The target was a bacterial protein containing HipA N-terminal subdomain 1, and the sequence used here may cover just one domain. Its binding site combined a patch of short helices with an arginine-rich loop and the helical stretch that follows it.

Target sequence: MKLLEEITTFPEGPRLTLERQYGIGSAEAFYENAVRRPDGIQQALGIDQAELDRLQRTVEGYLAPDFVERCRQPVVRRPRGALSPSDYPLRRKAQASASSP

The starting design was a three-helix minibinder of 93 residues: SVEETLEKLEEIFEEQEEAEEKYEYYKKKVGSESAKKNLKLDLVNFKVEVEKALKKLKKELSEEGMSFYKRVKSSVENKRNKIFKRIKKKLSQ

Predicted structure:
Amino acid sequence: MKLLEEITTFPEGPRLTLERQYGIGSAEAFYENAVRRPDGIQQALGIDQAELDRLQRTVEGYLAPDFVERCRQPVVRRPRGALSPSDYPLRRKAQASASSP
Amino acid sequence: SVEETLEKLEEIFEEQEEAEEKYEYYKKKVGSESAKKNLKLDLVNFKVEVEKALKKLKKELSEEGMSFYKRVKSSVENKRNKIFKRIKKKLSQ
Repeated sequence: MKLLEEITTFPEGPRLTLERQYGIGSAEAFYENAVRRPDGIQQALGIDQAELDRLQRTVEGYLAPDFVERCRQPVVRRPRGALSPSDYPLRRKAQASASSP
Repeated sequence: SVEETLEKLEEIFEEQEEAEEKYEYYKKKVGSESAKKNLKLDLVNFKVEVEKALKKLKKELSEEGMSFYKRVKSSVENKRNKIFKRIKKKLSQ
């Protein structure tokens, strides 16, 4: 485990936000969230994708290659939520009538 | 495509339900303070992804599709608001 505070090239403002508001204090935790929740991290830090990419590269050098690969694997989820496509009325009808390339 | 964007919206809501199930499990294992911080980031991500998907859906539909768009938007925002209320209550406990 590598603490973000030990990575001097990682900007302090984003680091403090991650630590204090989101409980993210390690390079591992930051990297996993940056890969799996890129929109959330960008919004939380007020940064764009290019800056997020730079931060990911910054911490990647402190991470085991196996860990990086595991974070990049898709998470396969099969939730039985009440939030299926059938919850959107007329979705199927509109798609059938509007489906043409 | 419209179909891909609707599938993405479904996935966004399913991921948020999984995040809430993870929160309940994590709270029991490591305590509510750590679990709340994780759920807070999940909620931020959920909000942004819903907004992006709705904007994309609007761009993919013609003027003739605007009544469909408005119905989907209303349904999505209604469900999103219920989730926000539920999560904010959990975060305030």

Nothing here was measured: every structure and every effect on binding was computed. Each mutant was built on the best design so far, called the baseline, and compared with it. Mutations always refer to the binder.

Carrying E18K, the binder was predicted to hold the target more weakly than the baseline. E18, on helix 1, had formed a salt bridge with target R77, and the mutant could not be placed reliably. Lysine may have turned that attraction into repulsion. The mutation was dropped.

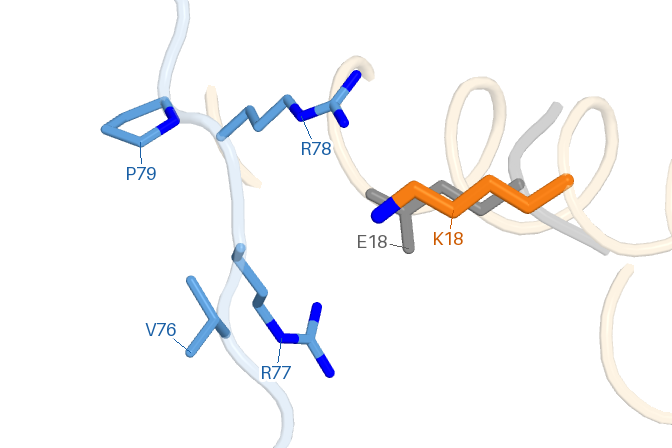
E18K near target R77 and P79, with the old side chain in gray, the new one in orange and target residues in blue. Dashes in these pictures mark polar contacts in a single prediction; the text follows the consensus of the predictions, so the two can differ.

K40R, on helix 2, gave a binder expected to be on par with the baseline. Lysine and arginine both rested against target Y22, so either long side chain seemed able to cover the aromatic ring. K40 stayed.

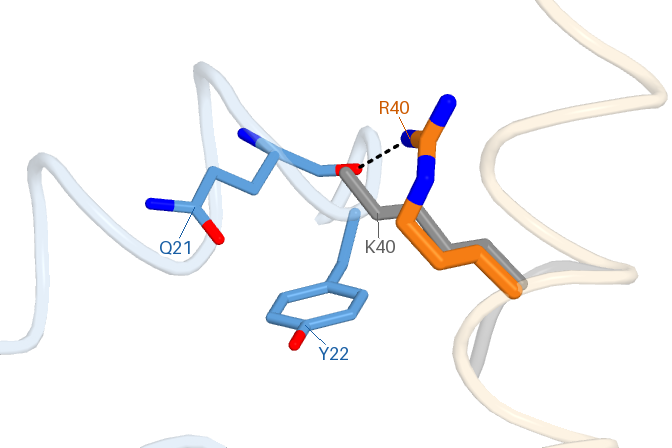
K40R beside target Q21 and Y22.

Together, E18V and F68L were neutral for predicted binding. Valine gave up the salt bridge to target R77, and leucine, on helix 3, lost a glancing touch with target P89. The bridge thus looked dispensable, suggesting that E18K had suffered from its added positive charge. Neither mutation was kept.

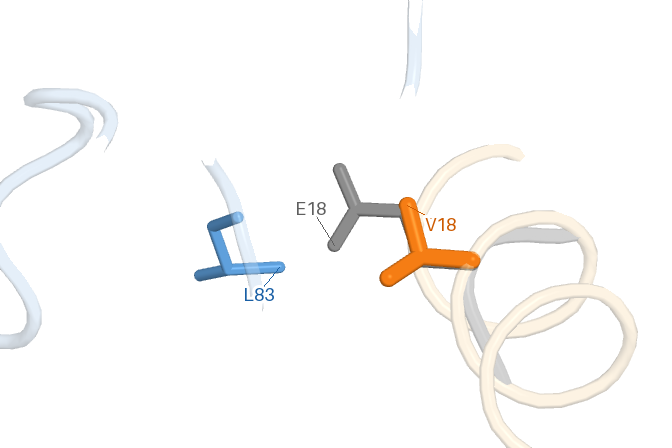
E18V with target L83, the old binder overlaid on the new pose.

Per the model, K79H probably did not alter affinity. K79, on helix 3, had leaned on target L83. The mutant's placement was too uncertain to show what histidine did instead, and lysine remained.

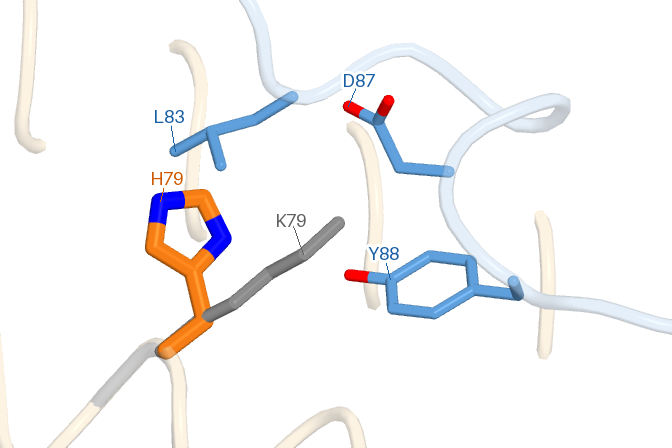
K79H overlaid on the earlier pose, near target L83, D87 and Y88.

The V2A mutant was expected to bind about as well as the baseline. Neither side chain, at the start of helix 1, made lasting contact with the target, and the baseline stood.

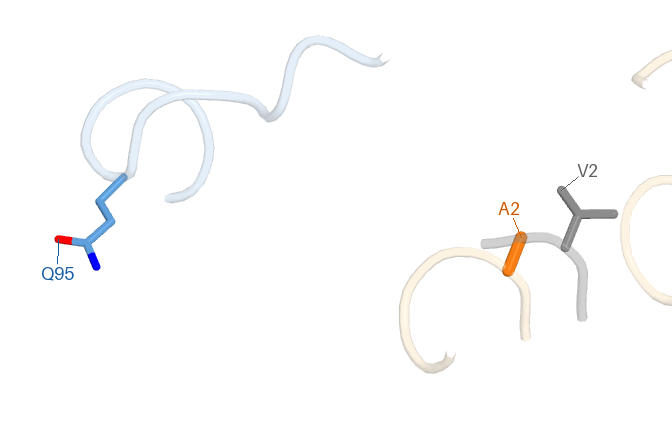
V2A with target Q95.

Introduced into helix 1, E17G conserved the computed affinity. The glutamate had only grazed target R80, so there was presumably little to lose. Glycine made no stable contact, the binder shifted, and the mutation was set aside.

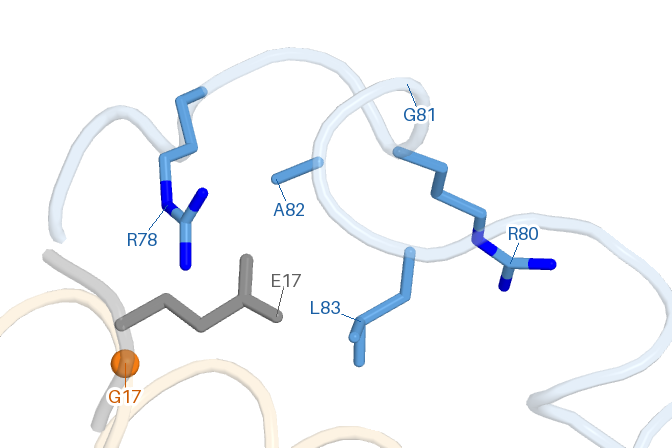
E17G near target R78, R80, G81, A82 and L83.

With V48A, the binder formed a stronger predicted interaction than the baseline. On helix 2, valine had touched target D39 and Q43, whereas alanine touched only D39 and the binder settled differently. A smaller side chain may have let the helix sit more comfortably against the target. This became the baseline.

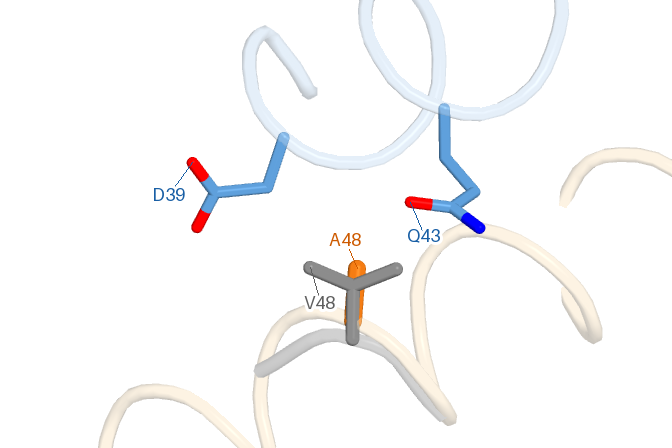
V48A beside target D39 and Q43.

S75H, on helix 3, made a binder predicted to match the baseline. Serine had no regular partner, while histidine reached target Y88. In the adjusted pose, binder E14 also met target R80, and binder K79 met target L83. These extra contacts brought no evident benefit, and S75 stayed.

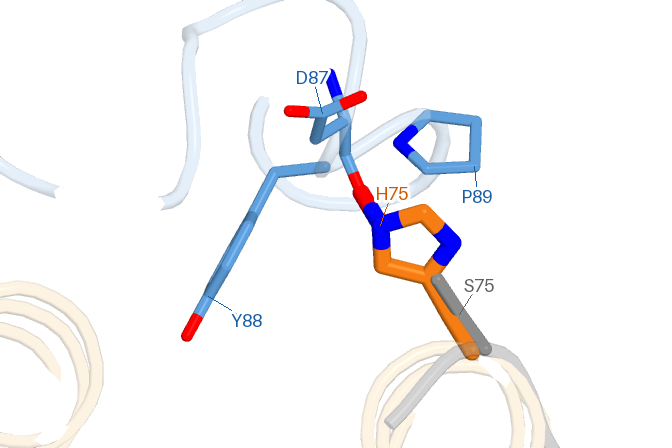
S75H near target D87, Y88 and P89.

The V44W mutation badly hurt modelled binding. V44, on helix 2, had nestled against target G40 and Q43, and the mutant found no dependable placement. Glycine lets a neighboring helix approach closely, which probably left no room for tryptophan. Valine was retained.

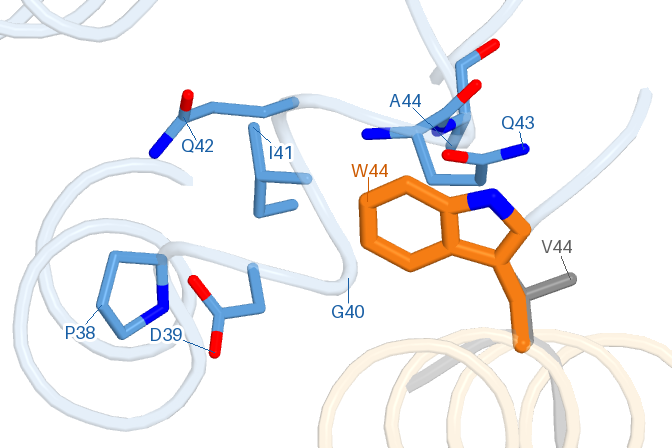
V44W overlaid on the earlier pose, near target D39, G40, Q43 and A44.

According to the model, L41V probably lowered affinity sharply. Leucine had reached from helix 2 to target Y22 and I41, and the mutant's position was unresolved. The shorter valine may have fallen short of this hydrophobic patch, and it was discarded.

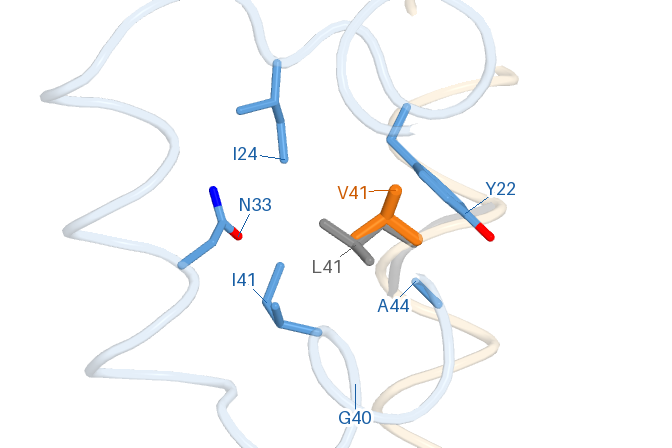
L41V overlaid on the earlier pose, among target Y22, I24, N33 and I41.

The double mutant E17K and F68D was expected to bind on par with the baseline. The pose moved, but neither position held a persistent target contact before or after, which may explain why such drastic changes were tolerated. Neither was adopted.

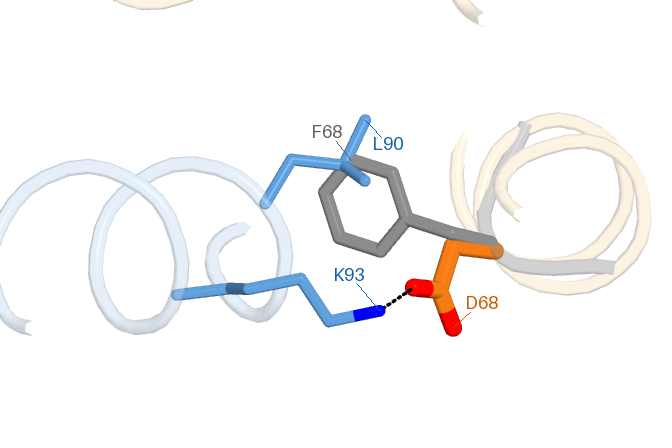
F68D near target L90 and K93, the old binder overlaid on the new pose.

Placed in helix 2, V44I compromised the predicted affinity. Isoleucine kept target Q43 but traded G40 for Y22 as the binder moved. Like the tryptophan result, this suggested a tight space, where even one extra carbon was costly. Valine stayed again.

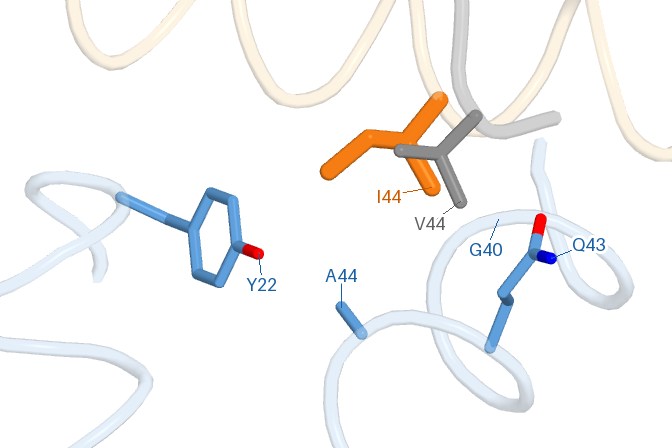
V44I among target Y22, G40, Q43 and A44.

Carrying E10W and V76K, the binder had a weaker computed interaction than the baseline. Neither original residue, on helices 1 and 3 respectively, had consistently touched the target in the baseline, and the mutant had no trustworthy pose. The contacts did not explain the loss, and both mutations were dropped.

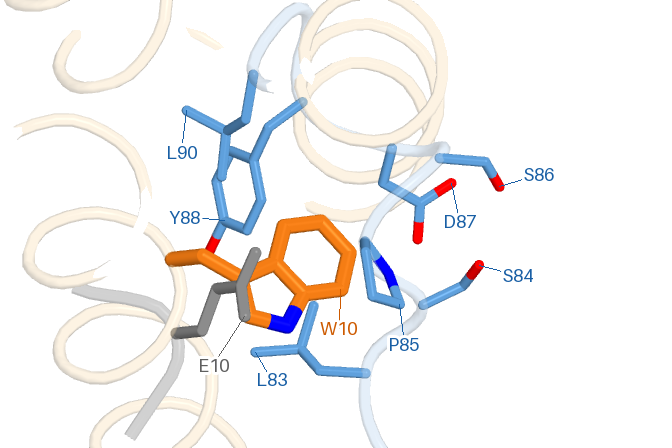
E10W overlaid on the earlier pose, near target L83, P85, Y88 and L90.

E15D with S34Q gave a binder predicted to be better than the baseline. On helix 1, aspartate preserved the salt bridge to target R77. On helix 2, glutamine hydrogen-bonded to the backbone of target G23, which serine had not engaged. The pose also shifted, relieving a close approach between the positive charges of binder K22 and target R37. Either mutation could have been responsible, and both entered the baseline.

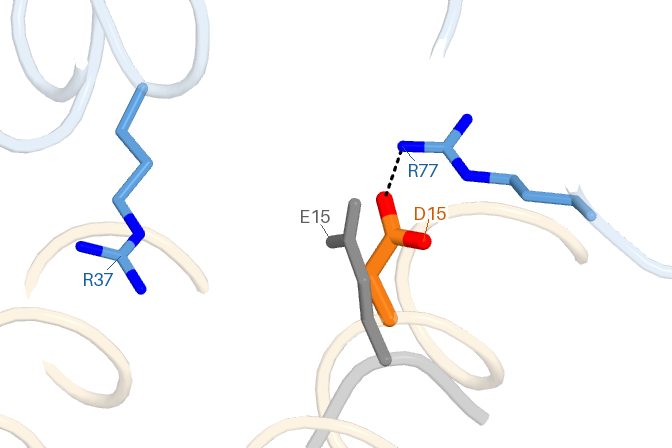
E15D with target R37 and R77.

The K52Y mutation hurt predicted binding severely. K52, on helix 2, had formed a salt bridge with target D39, and the mutant could not be positioned with confidence. Tyrosine is bulky and uncharged, so losing that pairing was a plausible cause. Lysine was kept.

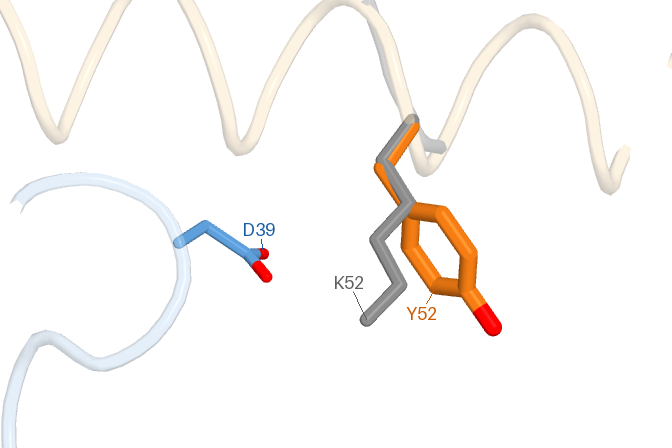
K52Y overlaid on the earlier pose, beside target D39.

Per the model, D15W probably lowered affinity. Tryptophan still lay against target R77 but could not replace the salt bridge. Helix 2 was disturbed too: binder L41 exchanged target N33 and I41 for I24, and binder V44 lost target Q43. Either effect might have mattered, and D15 stayed.

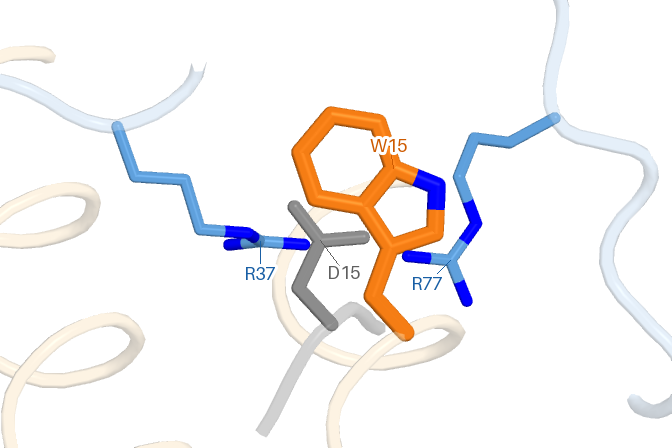
D15W with target R37 and R77.

The E14D mutant was expected to bind far more strongly than the baseline. E14, on helix 1, had no settled contact in that design, while aspartate lay against target R80 and hydrogen-bonded to the backbone of R80, G81 and A82. The shorter side chain apparently put its carboxylate at a good distance to accept bonds from successive backbone amides. Binder F13, D15 and E17 also gained packing against target A82, R77 and R80, respectively. This became the baseline.

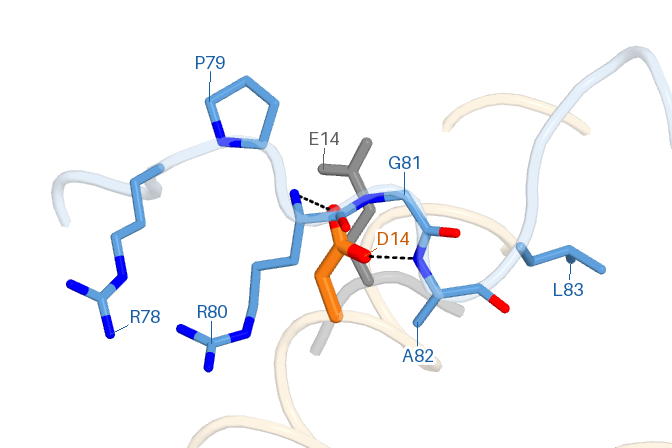
E14D beside the target loop from R78 to L83.

Introduced into helix 3, K79E compromised the computed affinity. In this baseline, K79 formed a salt bridge with target D87, hydrogen-bonded to the backbone of A82 and touched L83. Glutamate did none of this, perhaps because D87 repelled it, a problem the largely uncharged histidine tried earlier would have avoided. As the pose moved, binder D14 gained a hydrogen bond to target Y88, but binder L6 and F13 lost target Y88 and A82, respectively. K79 stayed.

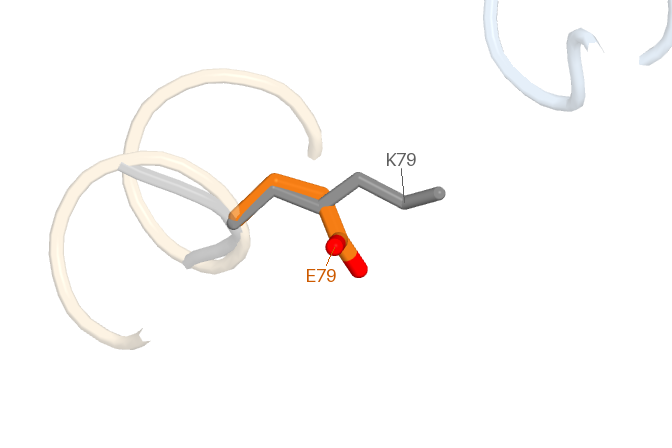
K79E with the old binder overlaid on the new pose and no target residue near enough to draw.

The best design combined E14D, E15D, S34Q and V48A, and was predicted to bind far better than the start, with a confidently modelled interface. Its sequence: SVEETLEKLEEIFDDQEEAEEKYEYYKKKVGSEQAKKNLKLDLVNFKAEVEKALKKLKKELSEEGMSFYKRVKSSVENKRNKIFKRIKKKLSQ

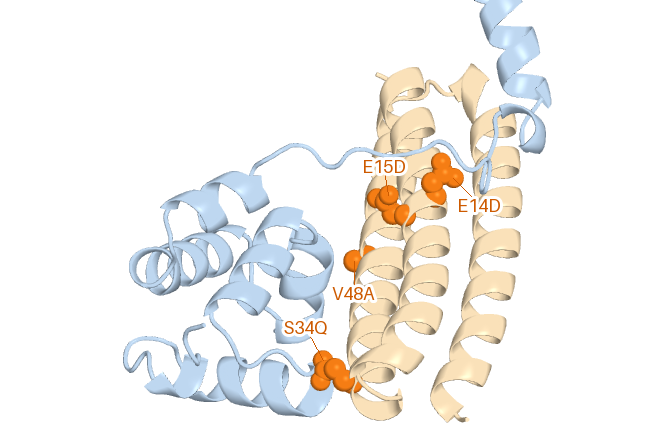
The final complex, with the target in pale blue, the binder in pale orange and the mutated side chains as orange spheres.

Against the target's helical patch, the predictions favored a close fit from binder helix 2: leucine at 41 to reach target Y22 and I41, valine at 44 over target G40, a small alanine at 48, and lysine at 52 to pair with target D39. Glutamine at 34 was less certain, since it was never tried alone and its contact did not persist in the final model.

Along the arginine-rich loop and beyond, they favored aspartate at binder position 14 to grip the backbone of target R80 to A82, an acid at 15 for target R77, and lysine at 79 for target D87. They argued against enlarging binder position 44, shortening 41, swapping the charges at 15 or 52 for aromatic rings, and placing a positive charge at 18 or a negative one at 79.